# A nanobody against an HpcH/HpaI aldolase domain

A proline at the start of a helix, beside a glutamate, marks this site on the target, a bacterial HpcH/HpaI aldolase/citrate lyase domain-containing protein.

Target sequence: MRRNPMRERWAAGEPALGGWLGIASSYSAEIVARCDFDYVCVDIQHGLLDYGDAWHMLQAINLGSATPVVRVPWNEPGIIGRSLDAGARGIVVPMVNTRAEAEAAVQYCRYAPEGSRSYAGTRVVRQEGSDYFANANTDVAVIPMVETAQAVSNLDDILSVPGVDAIYVGPSDLSVTLGLKPGNNDGEPAFDAAVAQILEGCARHNVIAGCHTVSELTQRRIEQGFRMVTVTSDTVALARALDDELRRARGEEPVIRSSSMY

Starting nanobody: QVQLVESGGGVVQAGGSLRLSCAASGSFSSIEITAWYRQAPGNVRRLVAAISNESGKANYEDSVRGRFTISRDNAENTVSLQMNSLKPEDTAIYYCNVVYLRRGRRPYGLSWGQGTQVTVSS

Modelled complex:
């Protein structure tokens, strides 16, 4: 079984750059998988796709070298276990606000004695090899999202949970709970203060800091200390590319993209 | 490396006013953000107000907007929170927090004050 490439990058102090999938298509997932991302995330929470789409998309991701990751729609052992059995080597869990919720996410991702994940010789074993069970508890990345003012208030509790490998900042929900409009709010002192607390806390606890962002902000987020960073999503990239092609065909100037989330 | 001293707390009647002050000292190149947080009994610490040193922009929790004003004196490295029209619901321990740069570069440093009690009686 090859070691999780995303974990190897983090151990080397290097960022993992990701593409996110919201389109229910294994063919578009294959296109993205061949673009040399460090990880590719199937987004079951907000993508227009379900588990039936997701496991075919995980097959397509395996045509490239990216670490397959899934964002589950909620912190629940069934969908987490199914996503791992289907081939996810990282699980992003939305709306983790407390120590107990972070502990639950870890428990759902680990085999006994470290957790309650149920074992079967499924797709992930066939894909990763017969030693998967022996290595899964150290190979699978558990990634709770820190995306609310409550989670920031409980940050040390969340970060101290054994088995939390990284956290992932959701800037839209964080902004809303801080009384700001959804999206990237660099320059709003409440948002910037929350981000600074998250980065400082991750450094103190030796937890990887991750964030959801856009390609215009990726370098800034890396410079801030984030090491699991979004580059783009399939839906954003498709819309932008088509707009650029049409503008070029019409003899128009290229659009200058802002650092907004969408 | 940064020490924060809060002052100005106390007991006040509903409808009254208090002014909290936070003085920063120690080793830093610049303070980027100063904020006030509060923690009511049995609750988590929550943001009340924050101010950016560079832009002067301020953000406020909805329940205090229009009643509280955060302001900064860069020359004295102090931040004040003027609290008007106080309500019993404003009763909490108020904490000053700063985000600062060491030697003008990242990573950020964070410091918290020890807290000052504000009690609003009806």
């Amino acid at each position: 079984m090859r070691r999780n490439p995303m974990r190897e990058r983090w151990a080397a102090g290097e960022p993992a750059l990701g593409g996110w999938l919201g389109i229910a298509s294994s063919y578009s997932a294959e296109i993205v998988a061949r673009c040399d991302f460090d990880y590719v995330c199937v987004d079951i929470q907000h993508g227009l796709l379900d588990y039936g789409d997701a496991w075919h998309m995980l097959q397509a991701i395996n045509l490239g070298s990216a670490t397959p990751v899934v964002r589950v729609p909620w912190n629940e052992p069934g969908i987490i276990g199914r996503s791992l059995d289907a081939g996810a080597r990282g699980i992003v869990v939305p709306m983790v606000n407390t120590r107990a919720e972070a502990e639950a996410a870890v428990q759902y991702c680990r085999y006994a004695p470290e957790g309650s994940r149920s074992y079967a010789g499924t797709r992930v074993v066939r894909q990763e090899g017969s030693d998967y069970f022996a290595n899964a508890n150290t190979d699978v990345a558990v990634i709770p999202m820190v995306e609310t003012a409550q989670a920031v208030s409980n940050l040390d509790d969340i970060l101290s949970v054994p088995g939390v490998d990284a956290i992932y900042v959701g800037p839209s929900d964080l902004s809303v709970t801080l009384g700001l409009k959804p999206g990237n709010n660099d320059g709003e002192p409440a948002f910037d203060a929350a981000v600074a607390q998250i980065l400082e806390g991750c450094a103190r606890h030796n937890v990887i800091a991750g964030c959801h962002t856009v390609s215009e902000l990726t370098q800034r987020r890396i410079e801030q200390g984030f090491r699991m960073v979004t580059v783009t999503s399939d839906t954003v990239a498709l819309a932008r590319a088509l707009d650029d092609e049409l503008r070029r065909a019409r003899g128009e100037e290229p659009v200058i993209r802002s650092s907004s989330m969408y | 490396q940064v020490q924060l001293v809060e002052s100005g707390g106390g007991v006040v009647q509903a409808g009254g006013s208090l002014r909290l002050s936070c003085a920063a000292s120690g080793s830093f190149s610049s303070i980027e953000i100063t904020a006030w947080y509060r923690q009511a009994p049995g609750n988590v610490r929550r943001l009340v107000a924050a101010i950016s040193n560079e832009s002067g922009k301020a953000n406020y929790e909805d329940s205090v907007r229009g009643r509280f004003t955060i302001s900064r004196d860069n020359a004295e490295n102090t931040v004040s929170l003027q609290m008007n029209s106080l309500k019993p619901e404003d009763t909490a321990i108020y904490y000053c927090n700063v985000v600062y740069l060491r030697r003008g570069r990242r990573p950020y440093g964070l410091s918290w004050g020890q807290g000052t009690q504000v009690t609003v009686s009806s």

All structures and binding changes here are computed, with no measurement to confirm them. Numbering is sequential along each chain: residues cited above 150 are the target's, the rest the nanobody's. Each mutant is built on, and compared with, the template, meaning the best design so far.

## CDR3 and CDR2 along the helix

Might tyrosines in place of Arg106 and Leu110 make this a weaker binder?

Result: Yes, weaker by prediction. In CDR3, Tyr110 keeps leucine's contacts with target Gln197 and Glu200, reaches Leu155 and hydrogen-bonds to Asp156. However, framework Tyr37 loses its hydrogen bond to Gln197 and position 106 loses its glancing contacts, which may outweigh the gains.

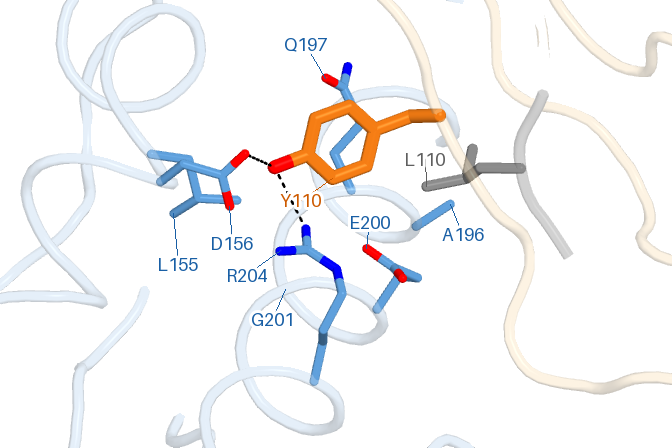
Tyrosine (orange) in place of Leu110 (gray), with target residues including Asp156, Gln197 and Glu200 in blue. Here and below, any dashes link polar atoms that lie close in one sampled model; the text goes by what most predictions agree on, which may be fewer bonds.

How would glycine in place of Ala50, with alanine in place of Val99, change engagement with the target?

Result: It greatly weakens predicted engagement. In the template, CDR2's Ala50 rests on target Pro189 and CDR3's Val99 on Ala196. The mutant cannot be placed reliably, so lost nonpolar packing is only a plausible cause.

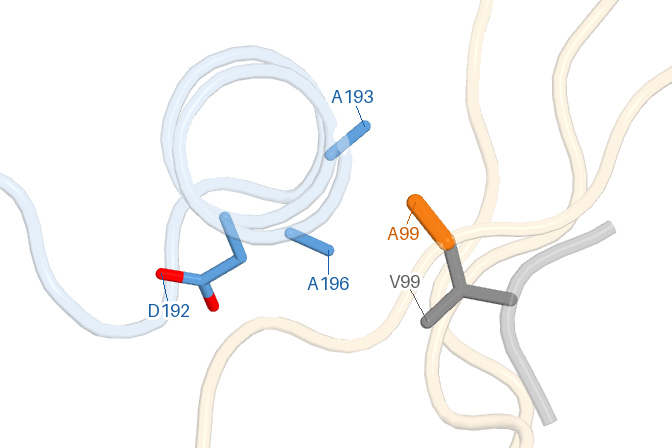
Alanine in place of Val99, overlaid on the template's pose beside target Asp192, Ala193 and Ala196.

How is the thermodynamic favourability of binding affected by aspartate in place of Asn97 and arginine in place of Leu110?

Result: It is computed to fall sharply. Asn97 grazes target Gln197 in the template, while Leu110 lies against Gln197 and Glu200. No dependable pose emerges, perhaps because the new charges are costly to bury.

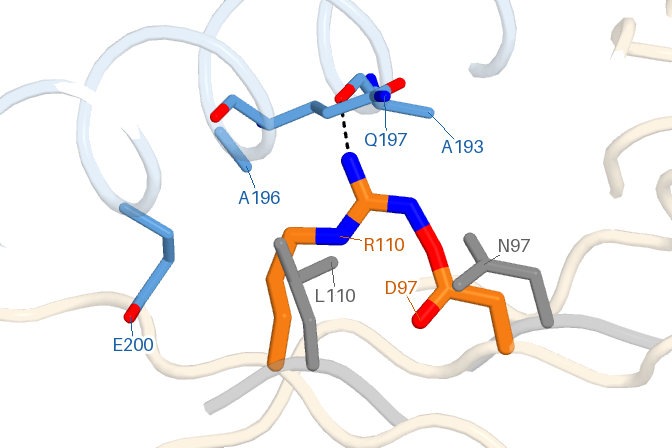
Arginine in place of Leu110 and aspartate in place of Asn97, with target Gln197 and Glu200.

Relative to the template, would arginine in place of Lys57 and phenylalanine in place of Asn59 raise or lower binding?

Result: Lower it, the prediction says. Arg57 preserves CDR2's salt bridge to target Glu188. Phe59 touches Leu178 and Ala190, but its ring cannot make asparagine's hydrogen bonds to Glu188 and the Ala190 backbone, a likely cost.

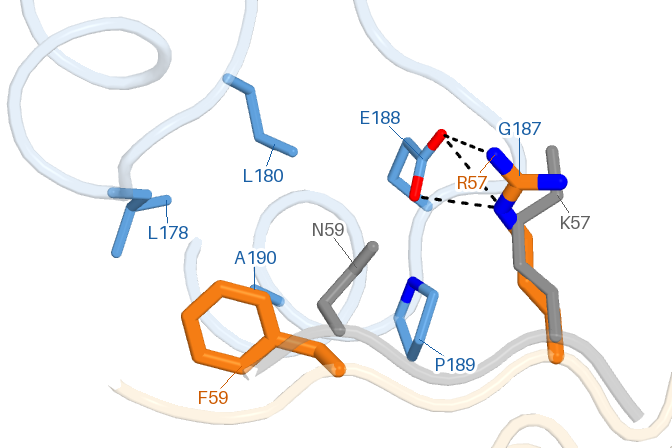
Phenylalanine in place of Asn59 and arginine in place of Lys57, with target Glu188, Pro189 and Ala190.

Could you tell me whether valine in place of Leu110 weakens binding?

Result: Not weaker; predicted stronger, in fact, and this becomes the template. Valine still meets target Gln197 and Glu200, while nanobody Asn97 gains a hydrogen bond to Gln197 and Val99 reaches Ala193. The shorter side chain may let CDR3 settle closer to the helix.

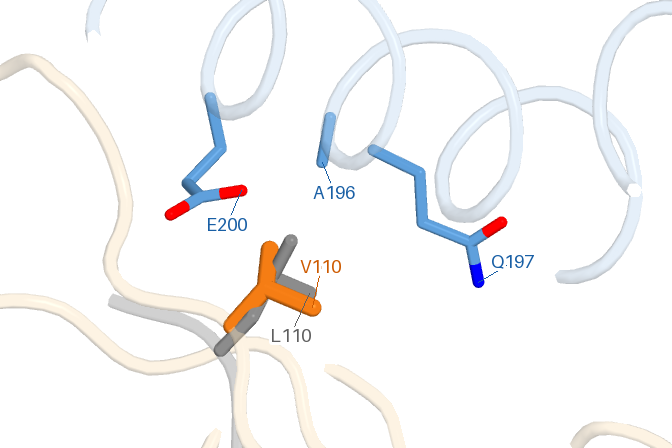
Valine in place of Leu110, with target Ala196, Gln197 and Glu200.

How would asparagine in place of Ala50 change engagement?

Result: It weakens modelled engagement severely. Alanine's methyl group sits against target Pro189, where a larger, polar amide probably fits poorly. There is no trustworthy mutant pose to check this against.

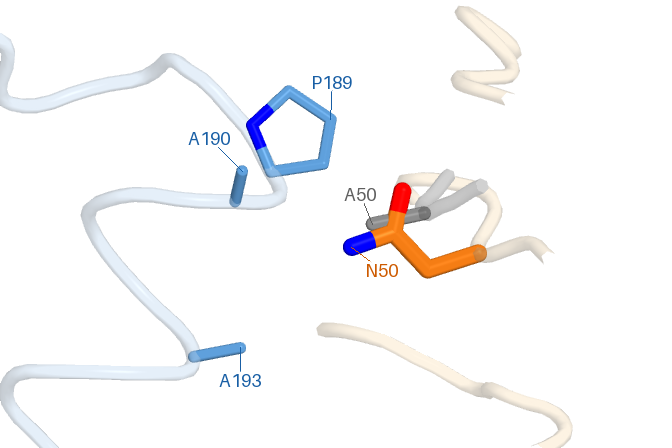
Asparagine in place of Ala50, with target Pro189, Ala190 and Ala193.

## CDR1 and the middle of CDR3

What happens to the favourability of binding with leucine in place of Ile33 and isoleucine in place of Arg106?

Result: It is predicted to drop steeply. In CDR1, Leu33 adds target Pro189 to the existing Asp192 and Ala193 contacts, and Ile106 settles against Glu223 and Gln224, which arginine only brushes. Nanobody Val99 loses Ala193, but the contacts hardly explain so large a drop.

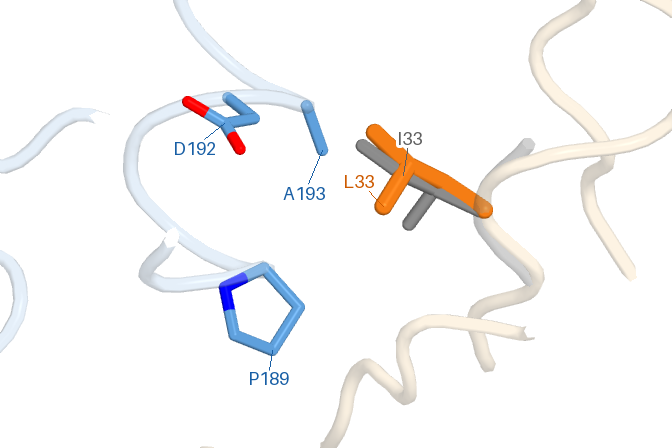
Leucine in place of Ile33, with target Pro189, Asp192 and Ala193.

Would valine in place of Ile33 and threonine in place of Ala58 be expected to raise or lower binding?

Result: Raise it, by prediction, and both enter the template. Val33 trades target Asp192 and Ala193 for Pro189, and CDR3's Tyr108 gains Leu199. Thr58, like alanine, only skims Pro189. Better nonpolar matching may help, though neither substitution can be credited alone.

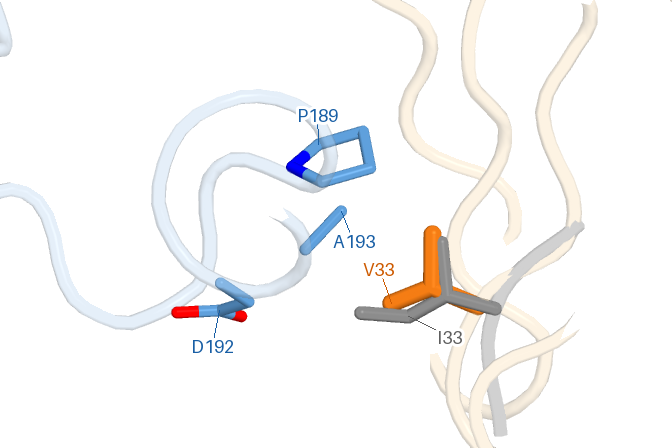
Valine in place of Ile33, with target Pro189, Asp192 and Ala193.

I wonder, does arginine in place of Pro107 make a weaker binder?

Result: Not weaker, just about equivalent as modelled, so the template stays. Proline's contact with target Ala203 gives way to a hydrogen bond to the Glu223 backbone. Repulsion from nearby target Arg227, and nanobody Arg106 losing its packing against Gln224, may offset that bond.

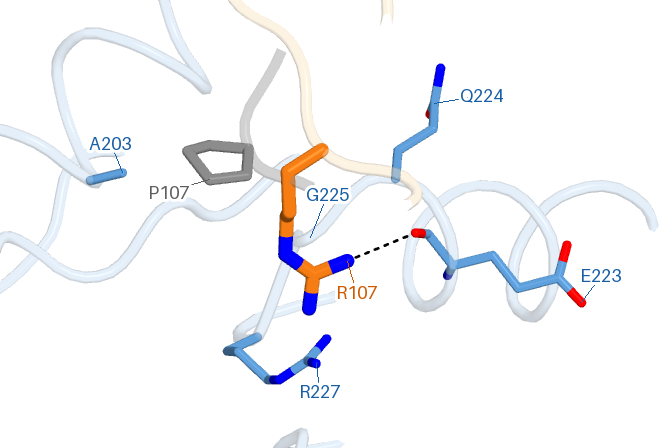
Arginine in place of Pro107, with target Ala203, Glu223 and Arg227.

How would leucine in place of Thr34 and alanine in place of Pro107 change engagement?

Result: Predicted engagement strengthens, and both join the template. Neither new side chain touches the target steadily. Position 107 gives up Ala203 and Arg106 loses Gln224, while Val33 gains Ala193. The contacts leave the improvement largely unexplained; an effect on loop shape is possible.

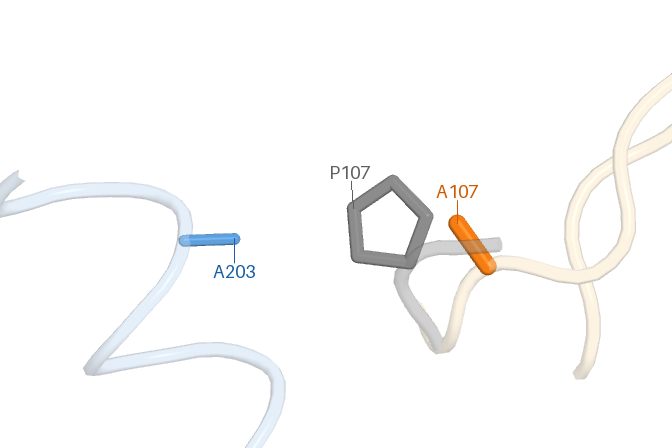
Alanine in place of Pro107, with target Ala203.

## The helix face and the Glu188 edge

How is binding favourability affected by arginine in place of Ser52 and isoleucine in place of Val110?

Result: It goes far down in the prediction. Where serine grazes target Pro189, Arg52 presses against it and forms a salt bridge with Glu188. Ile110 keeps Gln197 but exchanges Glu200 for Ala193. The nanobody adopts a different pose, suggesting that the original cannot accommodate the added bulk.

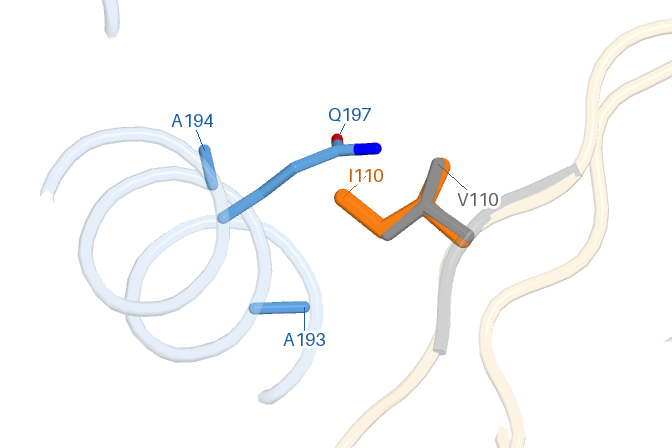
Isoleucine in place of Val110, with the template overlaid on the new pose beside target Ala193, Ala194 and Gln197.

Relative to the template, would phenylalanine in place of Val99 raise or lower binding?

Result: It is expected to lower it greatly. The ring keeps target Ala196 but swaps Ala193 for Asp192. Although Val110 gains Ala196, Tyr108 loses it, Val33 loses Ala193, and Asn97 no longer hydrogen-bonds to Gln197. The ring probably crowds its neighbours.

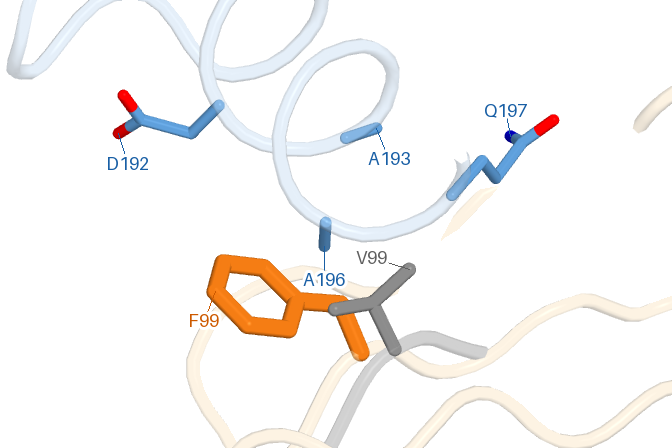
Phenylalanine in place of Val99, with target Asp192, Ala193, Ala196 and Gln197.

Might tyrosine in place of Arg102 and lysine in place of Tyr108 weaken the binder?

Result: Yes, it is computed to be weaker. Position 102 loses a faint touch on target Glu200, and Lys108 abandons tyrosine's packing against Ala196 and Leu199, plausibly because a charged chain suits that nonpolar patch poorly. Val33 also loses Ala193, although Val110 gains Ala196 and Trp112 gains Gln197.

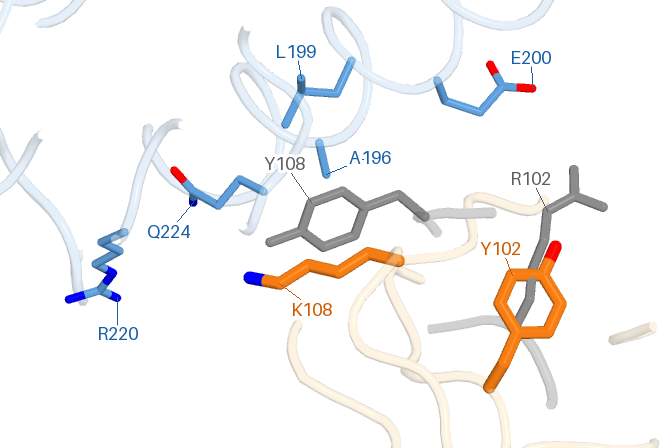
Lysine in place of Tyr108 and tyrosine in place of Arg102, with target Ala196, Leu199 and Glu200.

How would phenylalanine in place of Ile51 and tryptophan in place of Val99 change engagement?

Result: Modelled engagement becomes far weaker. In the template, Ile51 scarcely reaches target Pro189, while Val99 fits against Ala193 and Ala196. The mutant has no reliable pose. Crowding at 99 would agree with the phenylalanine result there, but position 51 may contribute.

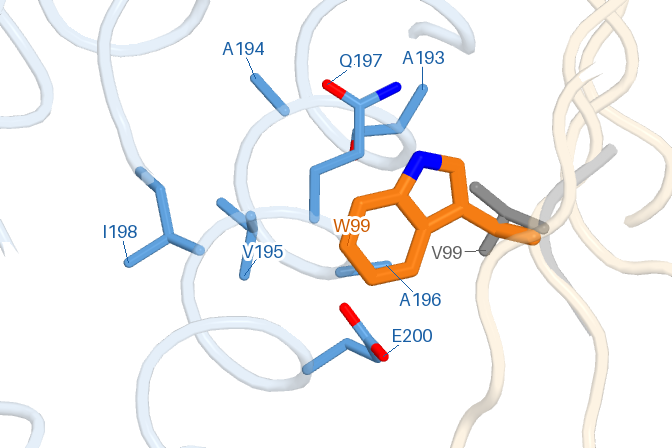
Tryptophan in place of Val99, overlaid on the template's pose beside target Ala193, Ala196 and Gln197.

How is the favourability of binding affected by arginine in place of Lys57 alone?

Result: It is predicted to be essentially unaffected, and the template keeps lysine. Either side chain lies against target Pro189 and forms the salt bridge with Glu188. This points to Phe59 as the liability in the earlier pair, though the template has since changed.

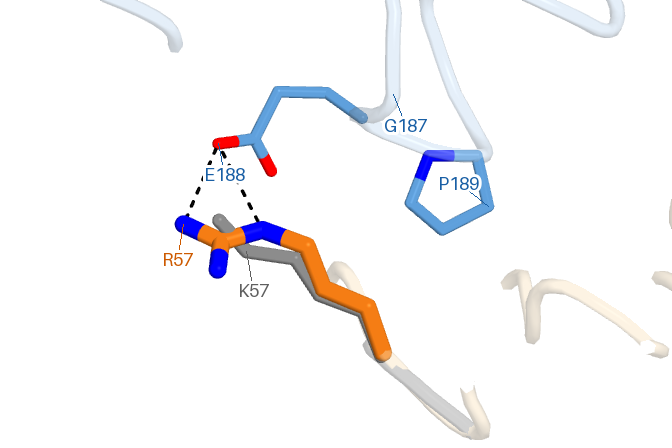
Arginine in place of Lys57, with target Gly187, Glu188 and Pro189.

## The whole interface

The best design, predicted to bind far better than the start, carries valine in place of Ile33, leucine in place of Thr34, threonine in place of Ala58, alanine in place of Pro107 and valine in place of Leu110.

Final sequence: QVQLVESGGGVVQAGGSLRLSCAASGSFSSIEVLAWYRQAPGNVRRLVAAISNESGKTNYEDSVRGRFTISRDNAENTVSLQMNSLKPEDTAIYYCNVVYLRRGRRAYGVSWGQGTQVTVSS

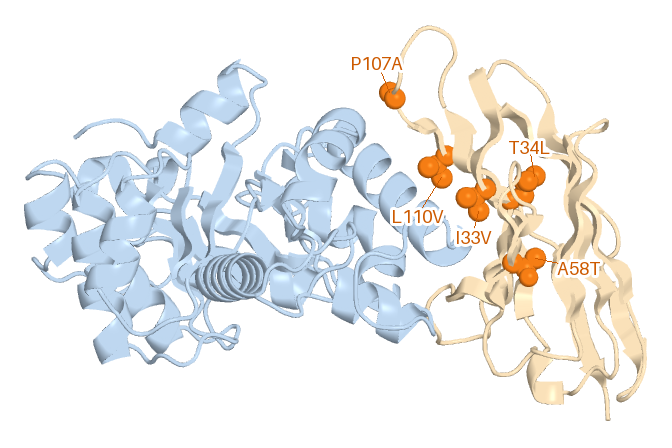
The final complex, with the target pale blue, the nanobody pale orange and the substituted side chains as orange spheres.

What does this target want from a binder?

The predictions favour compact nonpolar side chains along the target helix: Ala50 on Pro189, Val33 on Pro189 and Ala193, Val99 on Ala193 and Ala196, and Val110 on Gln197 and Glu200. An aromatic ring suits position 108, over Ala196 and Leu199.

They also favour keeping the surrounding polar partners: lysine or arginine at 57 for target Glu188, Asn59 for Glu188 and the Ala190 backbone, and Tyr37 and Asn97 for Gln197. Framework Val44 and Arg45 meet target Ser153, and Leu47 meets Ala190, though no mutant tests them.

The predictions argue against aromatic bulk at 99 and a larger polar residue at 50. Less certainly, since these come from paired substitutions, they discourage phenylalanine at 59, shrinking 50 and 99 together, and new charges at 97, 108 or 110. An added hydrogen bond or salt bridge appears to be worth little when the existing fit is disturbed.